# Variants of an antibody Fv against a Flavobacteriaceae phosphoglycerate mutase

The target was a phosphoglycerate mutase from Flavobacteriaceae: MKKVIIFILLFTASFYLQAQEDVATTYYFVRHAEKQVDGTRNPHLTEEGKARANKLGTMFKNEKIDVIYTTDYYRTKETASGIAVAMKMPEKLEPGSIFNITVKAYDPRDINLPQFLKETKGKRVVVVGHSNTTPNFVNSILGKKKYEQIDESVYGNVYIVTVIGDKAEATLFNID

The starting binder was this antibody Fv: VH: QVQLKESGPGLVAPSQSLSITCTVSGFSLKYNDVNWVRQPPGKGLEWLGMIFTNGQTLYNSALKSRLSISKDNSKSQVFLKMNSLHTDDTARYYCARDSEFAIEYWGQGTTLTVSS VL: DIQMTQSPASLSASVGETVTITCRASGNINYELAWYQQKQGKSPQLLVYYTKILQDGVPSRFSGSGSGTQYSLKINSLQPEDFGSYYCQHTYNYVTTFGGGTKLEIK

This is the structural model for those sequences.
């Protein structure tokens, strides 16, 4: 009786430890919203783009997003910020900063994939990128080329990537 | 199947004007910017300019006074015009689709010879 | 305008060797640096964009690096199909420019 109870408790503790290590990480990859055509290579969002960022944030509102990553361009930062505002994410300060700890910069050139997967493990994450860097990032998580570069006319793609342990799977849908 | 194809006169006399047409397929000029690049024989690539989706243009500063880029979205065509040709304008002329951080897809190019 | 200084202008190497081509920008280009390959009589083809990201279909023996004003393309274990000309290009700011090119020839 006592040895069977101890075995059951050890077995259930092993299940809880296994479940903790196999917690799902969920990524929502999107391209930046509609950009102005202003003769520069770092344009801001259009009003339509701002409306899209709000729409995305509203769609993610109940997904319990922990953090948003963005590249360092106006169009991506404004998309990320619009999503964060629409989700009513807390504006928390980093030490020595007035601004938002829930929106972080990333470098699509130098993605240390093991480190990125480690630091995001178990989180629900939005990642804002570009028509080429976004599918490239998704493919690198999958370890294979599943997705092509996004057509420049397409702003509504959402790549849902689930990582559990060393396995990754992705689904693509379009909100338009 | 993104494709760009340049067509032009081949041979033009000095002081005349060049007109080259880029016909595109597999993508829309409504949503894609297009670059023009040339390459003189045995030399490197030289960016000439680009046209944005709304018809706004940028030009190589050294050539700006002689260049004009325009397009017709309904015909899927981009046009390069260059005035006051010199023999130094002899080159292969390319149109190419712009992308984030690069010029992604290139046409085959068309050769222009400027000679008396 | 930002100018790109590419070196060397020509380079001879054997199949299986590793080579490096460099570009220096006259000002900060914020990593917006692309690399192109051009084989004799053909159009340029994009290899690398945004300093380090390989274009689809480009073999992993190609790699880009750099920051600030200094950028490099490295080709590991050269293959016969890698011989040709290579160009860097910045896409930062108003006007874009190409480097002068590097002709990679079989030794």

Binder residues are labelled VH or VL and numbered sequentially along each chain, without an antibody numbering scheme. Every structure and binding outcome below was computed, and none was measured.

In the starting model, CDR-H3 reached a basic patch on the target, where VH E100 formed salt bridges with K35 and R75 and a hydrogen bond with H130. Beside it, VH F101 lay against target Y73 and H130, and VH D98 paired with target R41. CDR-H2 covered the target loop from V37 to G39, while VL met target Y73, P108, R109 and N132. This design was the first lead, and each variant was built on the current lead.

1. The binder with VH S99G was predicted to match the current lead. This CDR-H3 serine had hydrogen-bonded to target Q149, and glycine kept no steady contact, so the bond appeared dispensable. The change was not kept here.

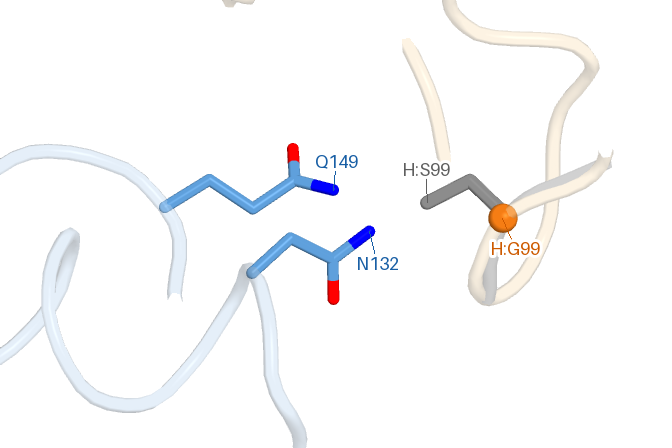
VH S99G near target N132 and Q149, with the old side chain in gray, the new residue in orange and target residues in blue. These views use one predicted model apiece and draw its polar contacts as dashes; a bond that most other predictions lack is treated as absent in the text.

2. For the VL Y50R variant, predicted affinity fell far below that of the current lead. The CDR-L2 tyrosine had hydrogen-bonded to target Y73 and rested against Y73, P108 and R109. Arginine could not be placed reliably, so explanations are tentative, but it removed an aromatic ring and may have brought positive charge too near target R109.

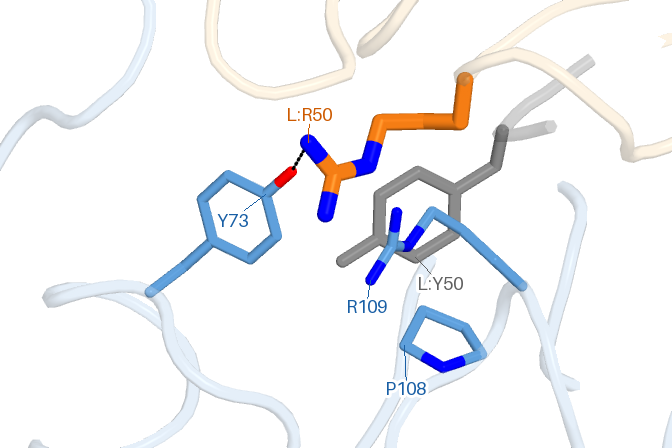
VL Y50R with target Y73, P108 and R109.

3. Given VL L54N, the variant was expected to equal the current lead in binding. The CDR-L2 leucine had only grazed target N136, and asparagine made no lasting contact. The position probably lay too far out for its polarity to matter.

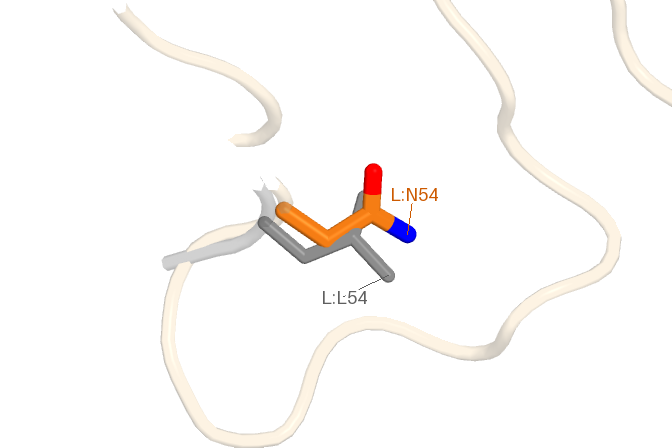
VL L54N, with no target residue near enough to be drawn.

4. The variant with VH E104M and VL D56Q was predicted to bind about as strongly as the current lead. In CDR-H3, methionine replaced a hydrogen bond to target Q149 with packing. In CDR-L2, glutamine gave up a salt bridge to target K145 but stayed against it, bonded to the target Y147 backbone and removed a negative charge near target E148. VH R97 also gained a salt bridge to target D151, and gains and losses may have cancelled.

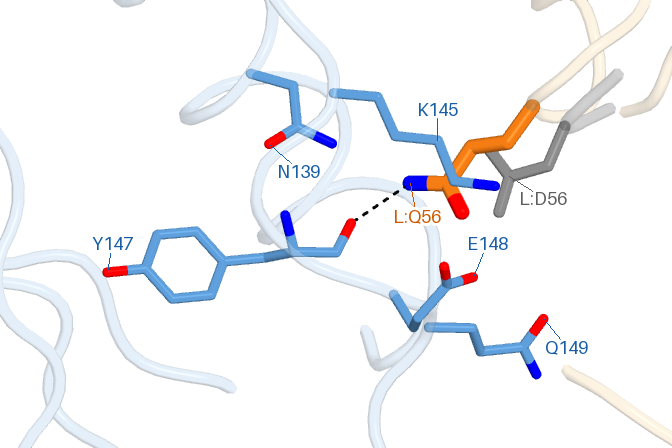
VL D56Q among target K145, Y147, E148 and Q149.

5. The variant with VH Y31A and VL Y49S bound worse, according to the prediction. In CDR-H1, alanine still touched target S153. At the VL framework position, serine hydrogen-bonded to target N132 but lost the tyrosine's packing and backbone bond there. The salt bridge from VH D98 to target R41 also disappeared. Losing either ring could have contributed.

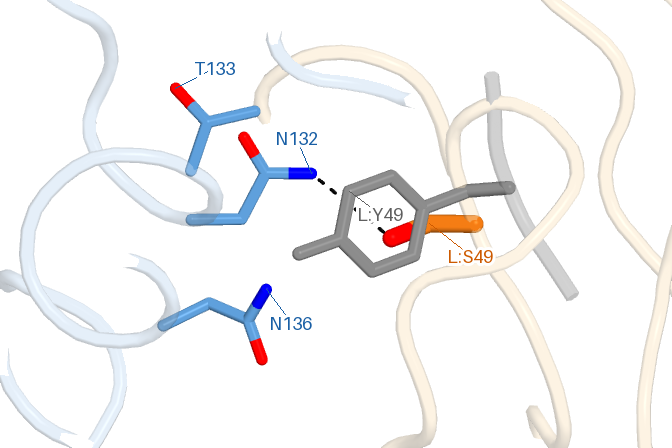
VL Y49S with target N132, T133 and N136.

6. The binder with VL L54R and VL D56Y matched the current lead in predicted binding. Arginine found no steady partner, and tyrosine lay against target K145 without the aspartate's salt bridge. VL Y49 also lost its bond to the target N132 backbone. Together with variants 3 and 4, this suggested that these two CDR-L2 positions were tolerant.

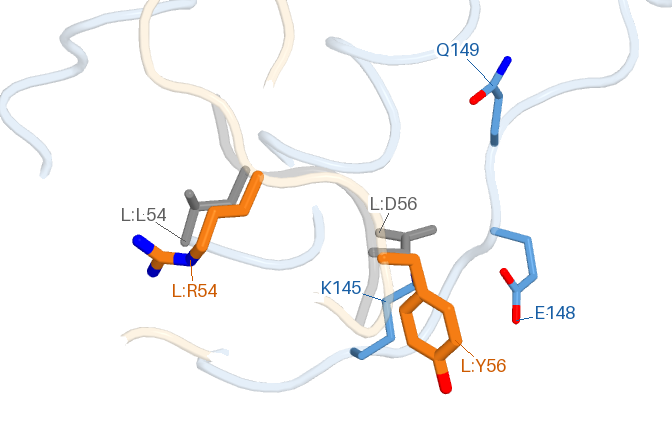
VL D56Y and VL L54R with target K145, E148 and Q149.

7. For the variant with VL E32K and VL T96A, computed affinity dropped steeply. The CDR-L1 glutamate had hydrogen-bonded to target Y73, which lysine hardly reached, and the CDR-L3 alanine lost a faint contact with target R41. Hydrogen bonds from VH to target V37, N132 and Q149 went too. Reversing a charge near a largely basic site was a plausible cause, though neither change was tested alone.

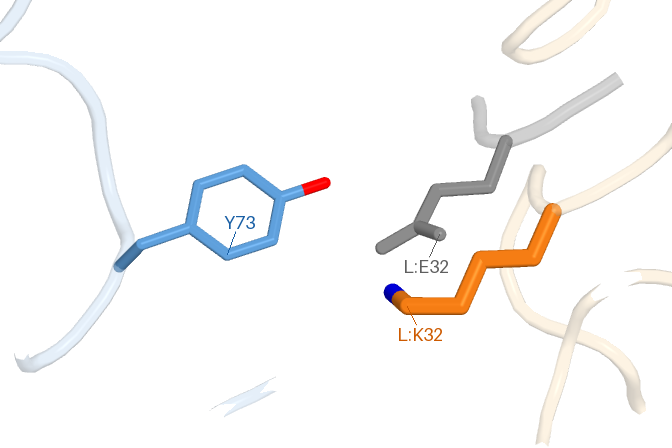
VL E32K beside target Y73.

8. Given VL Y49H and VL K52D, the variant was expected to fall far short of the current lead. The tyrosine had lain against target N132, and the CDR-L2 lysine had run along target R109 and formed a salt bridge with D110. Neither replacement was modelled with confidence. A smaller ring and repulsion from target D110 therefore remained only possible explanations.

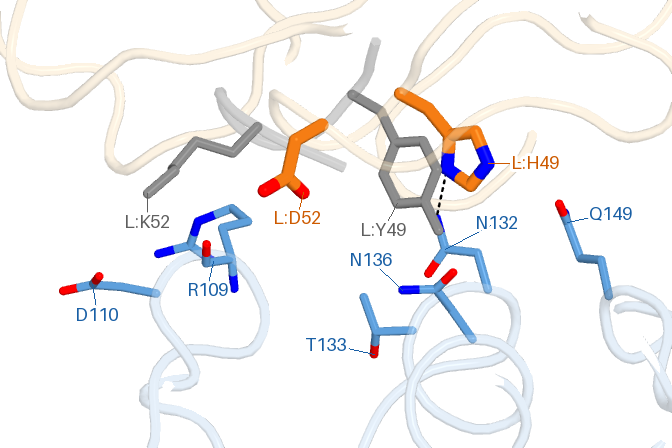
VL Y49H and VL K52D with target R109, D110 and N132.

9. The variant with VH R97K and VL K52G was predicted to bind less strongly. Neither residue at VH 97, at the base of CDR-H3, held a steady target contact. Glycine lost the salt bridge to target D110 and most of the contact with R109. Reduced packing or a more flexible loop may have mattered, as may an indirect effect of the VH change.

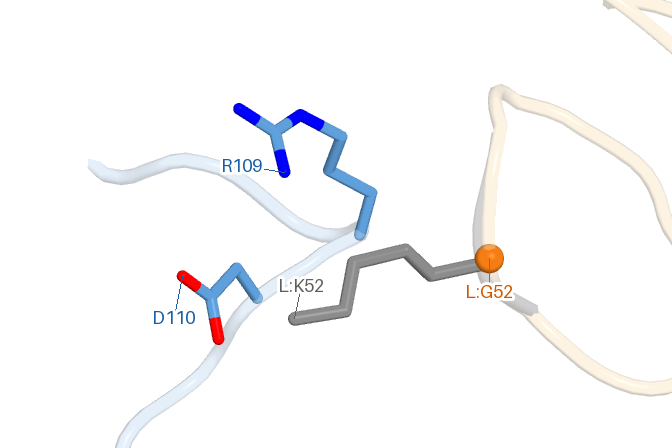
VL K52G with target R109 and D110.

10. The variant with VH Q56M and VH S99G bound better in the prediction and became the current lead, carrying both changes forward. The CDR-H2 glutamine had skimmed target V37, D38 and G39, whereas methionine settled against D38. Glycine again gave up the bond to target Q149, and VL Y49 lost its bond to the target N132 backbone. Since VH S99G alone had been neutral, the likelier contributor was methionine, whose flexible nonpolar chain can fit along a loop's surface.

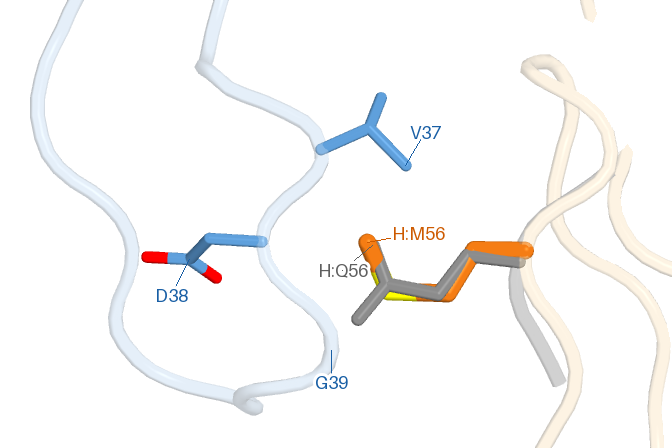
VH Q56M beside target V37, D38 and G39.

11. The binder with VH E104I and VL Y31F was predicted to underperform the current lead. Isoleucine lost the hydrogen bond to target Q149 and scarcely touched it, while the CDR-L1 phenylalanine kept the tyrosine's contact with target R109. Branched isoleucine may have fitted less well than methionine had in variant 4, but the missing tyrosine hydroxyl could also have counted.

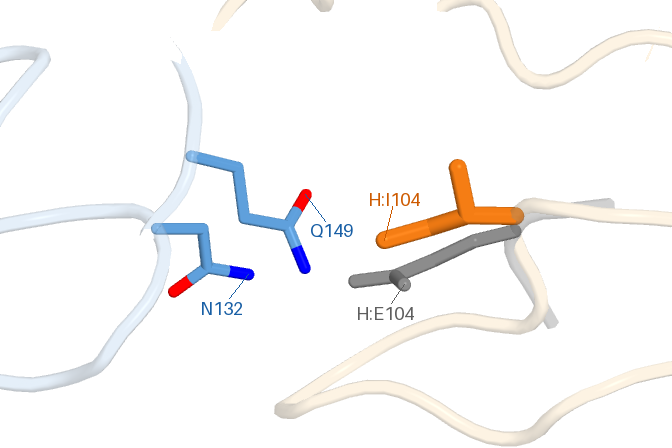
VH E104I with target N132 and Q149.

12. For the variant with VH T53D and VL Y31D, modelled affinity fell. The VL aspartate stayed against target R109 and added a salt bridge to it. The VH aspartate, like the threonine, only brushed target V37, but nearby VH F52 lost contact with target G39 and VH N54 lost its bond to the V37 backbone. The new charge pair apparently could not offset a disturbed CDR-H2, the lost ring, or both.

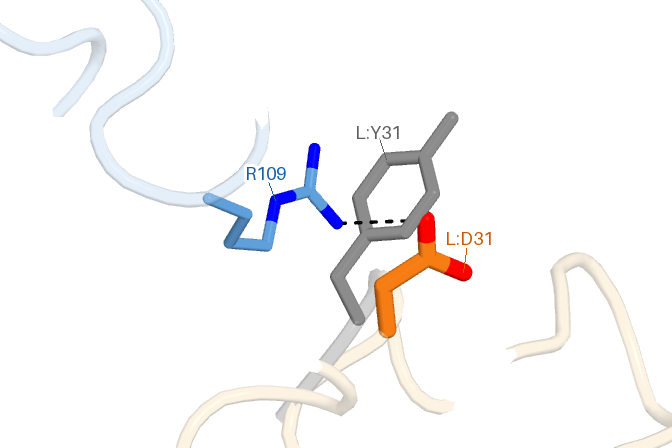
VL Y31D beside target R109.

13. Given VH N54P and VL Y31H, the variant was expected to bind less well than the current lead. Histidine kept the contact with target R109 and added a hydrogen bond. Proline still touched target V37 but, having no donor, could not reproduce the asparagine's bond to its backbone. That bond had also gone in variants 7 and 12, which suggested it was useful without isolating its effect.

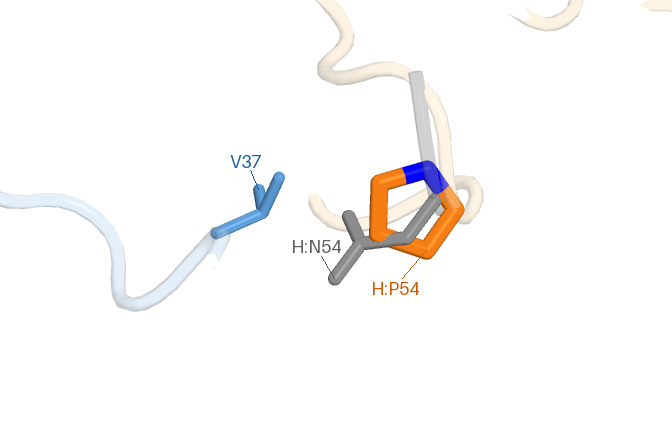
VH N54P beside target V37.

14. The variant with VH L58M and VL Y49V was predicted to bind far less strongly. In CDR-H2, methionine was as marginal to target G39 as leucine had been. Valine hardly reached target N132, where the tyrosine had rested, and VL I53 shifted from target P108 to T133 and N136. The contacts pointed to the lost ring, although the VH change could have added to the cost.

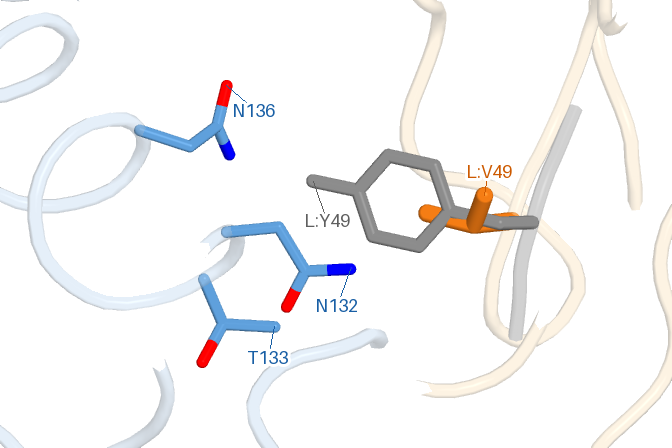
VL Y49V with target N132, T133 and N136.

15. The VL Y49N variant bound worse, by prediction. Asparagine kept only a trace of the contact with target N132. VH E100 lost its backbone bond to that residue, VH N32 left target E152, and VL I53 left target P108. Because this change stood alone, it tied the cost to VL 49. The lead already lacked the tyrosine's hydrogen bond, so the ring's bulk was probably what helped seat both chains.

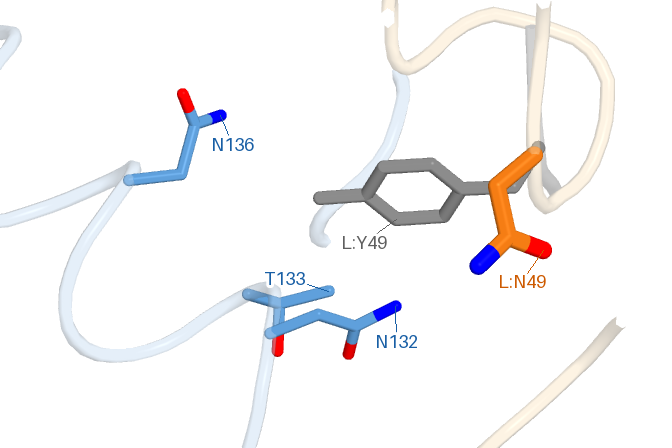
VL Y49N with target N132, T133 and N136.

16. The binder with VL Y92I and VL V95P was predicted to outbind the current lead, and both CDR-L3 changes were kept. Their own contacts hardly differed: VL 92 still grazed target R41, and VL 95 still had no steady partner. Between them, however, VL Y94 gained packing and a hydrogen bond with target R41. Proline restricts the backbone, and the pair may have reshaped the loop to present that tyrosine, though neither change could be credited separately.

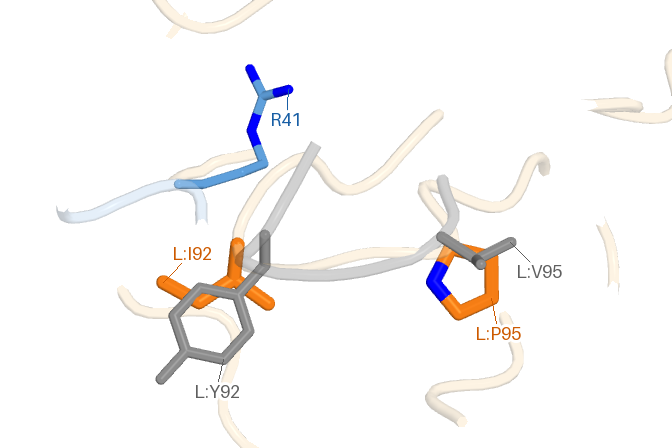
VL Y92I and VL V95P with target R41.

17. For the VL K52A variant, predicted affinity rose, and it became the current lead. Alanine stayed against target R109 without the salt bridge to D110. VH F101 gained contact with target T133, while VL Y50 lost its contacts with target Y73. These shifts did not clearly explain the gain. An exposed salt bridge is often worth little, and alanine may have relieved repulsion from target R109 while keeping the packing that glycine had lost.

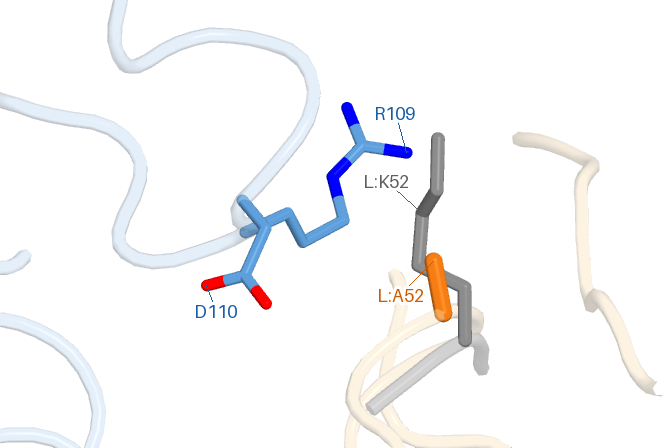
VL K52A with target R109 and D110.

Variant 17 was the best design overall, combining VH Q56M and S99G with VL K52A, Y92I and V95P. Its interface was modelled confidently, and it was predicted to bind far better than the start.

Its sequence was: VH: QVQLKESGPGLVAPSQSLSITCTVSGFSLKYNDVNWVRQPPGKGLEWLGMIFTNGMTLYNSALKSRLSISKDNSKSQVFLKMNSLHTDDTARYYCARDGEFAIEYWGQGTTLTVSS VL: DIQMTQSPASLSASVGETVTITCRASGNINYELAWYQQKQGKSPQLLVYYTAILQDGVPSRFSGSGSGTQYSLKINSLQPEDFGSYYCQHTINYPTTFGGGTKLEIK

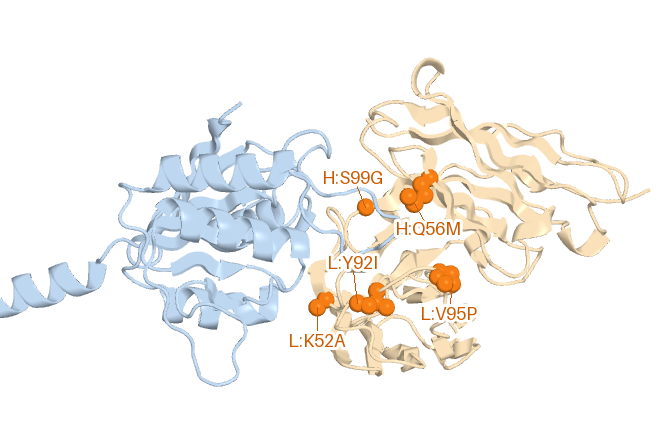
The whole final complex, with the target in pale blue, the binder in pale orange and side chains that differ from the start as orange spheres.

The predictions favored a binder that met this target's basic residues with acidic and aromatic side chains. In CDR-H3, VH E100 paired with target K35 and R75, VH D98 paired with target R41, and VH F101 lay against target Y73, H130 and T133. These three were never varied, so their importance was inferred from contacts alone. Single changes supported tyrosine at VL 49, against target N132, and at VL 50, against target P108 and R109.

Around that core, the models favored methionine at VH 56 beside target D38, a hydrogen-bond donor at VH 54 for the target V37 backbone, alanine at VL 52, and a CDR-L3 that brought VL Y94 to target R41. VH 99, VL 54 and VL 56 tolerated the changes tried. The predictions argued against smaller residues at VL 49 and arginine at VL 50. Less certainly, because the changes came in pairs, they also disfavored lysine at VL 32, glycine or aspartate at VL 52, and replacing VL Y31, even when the replacement gained a bond to target R109.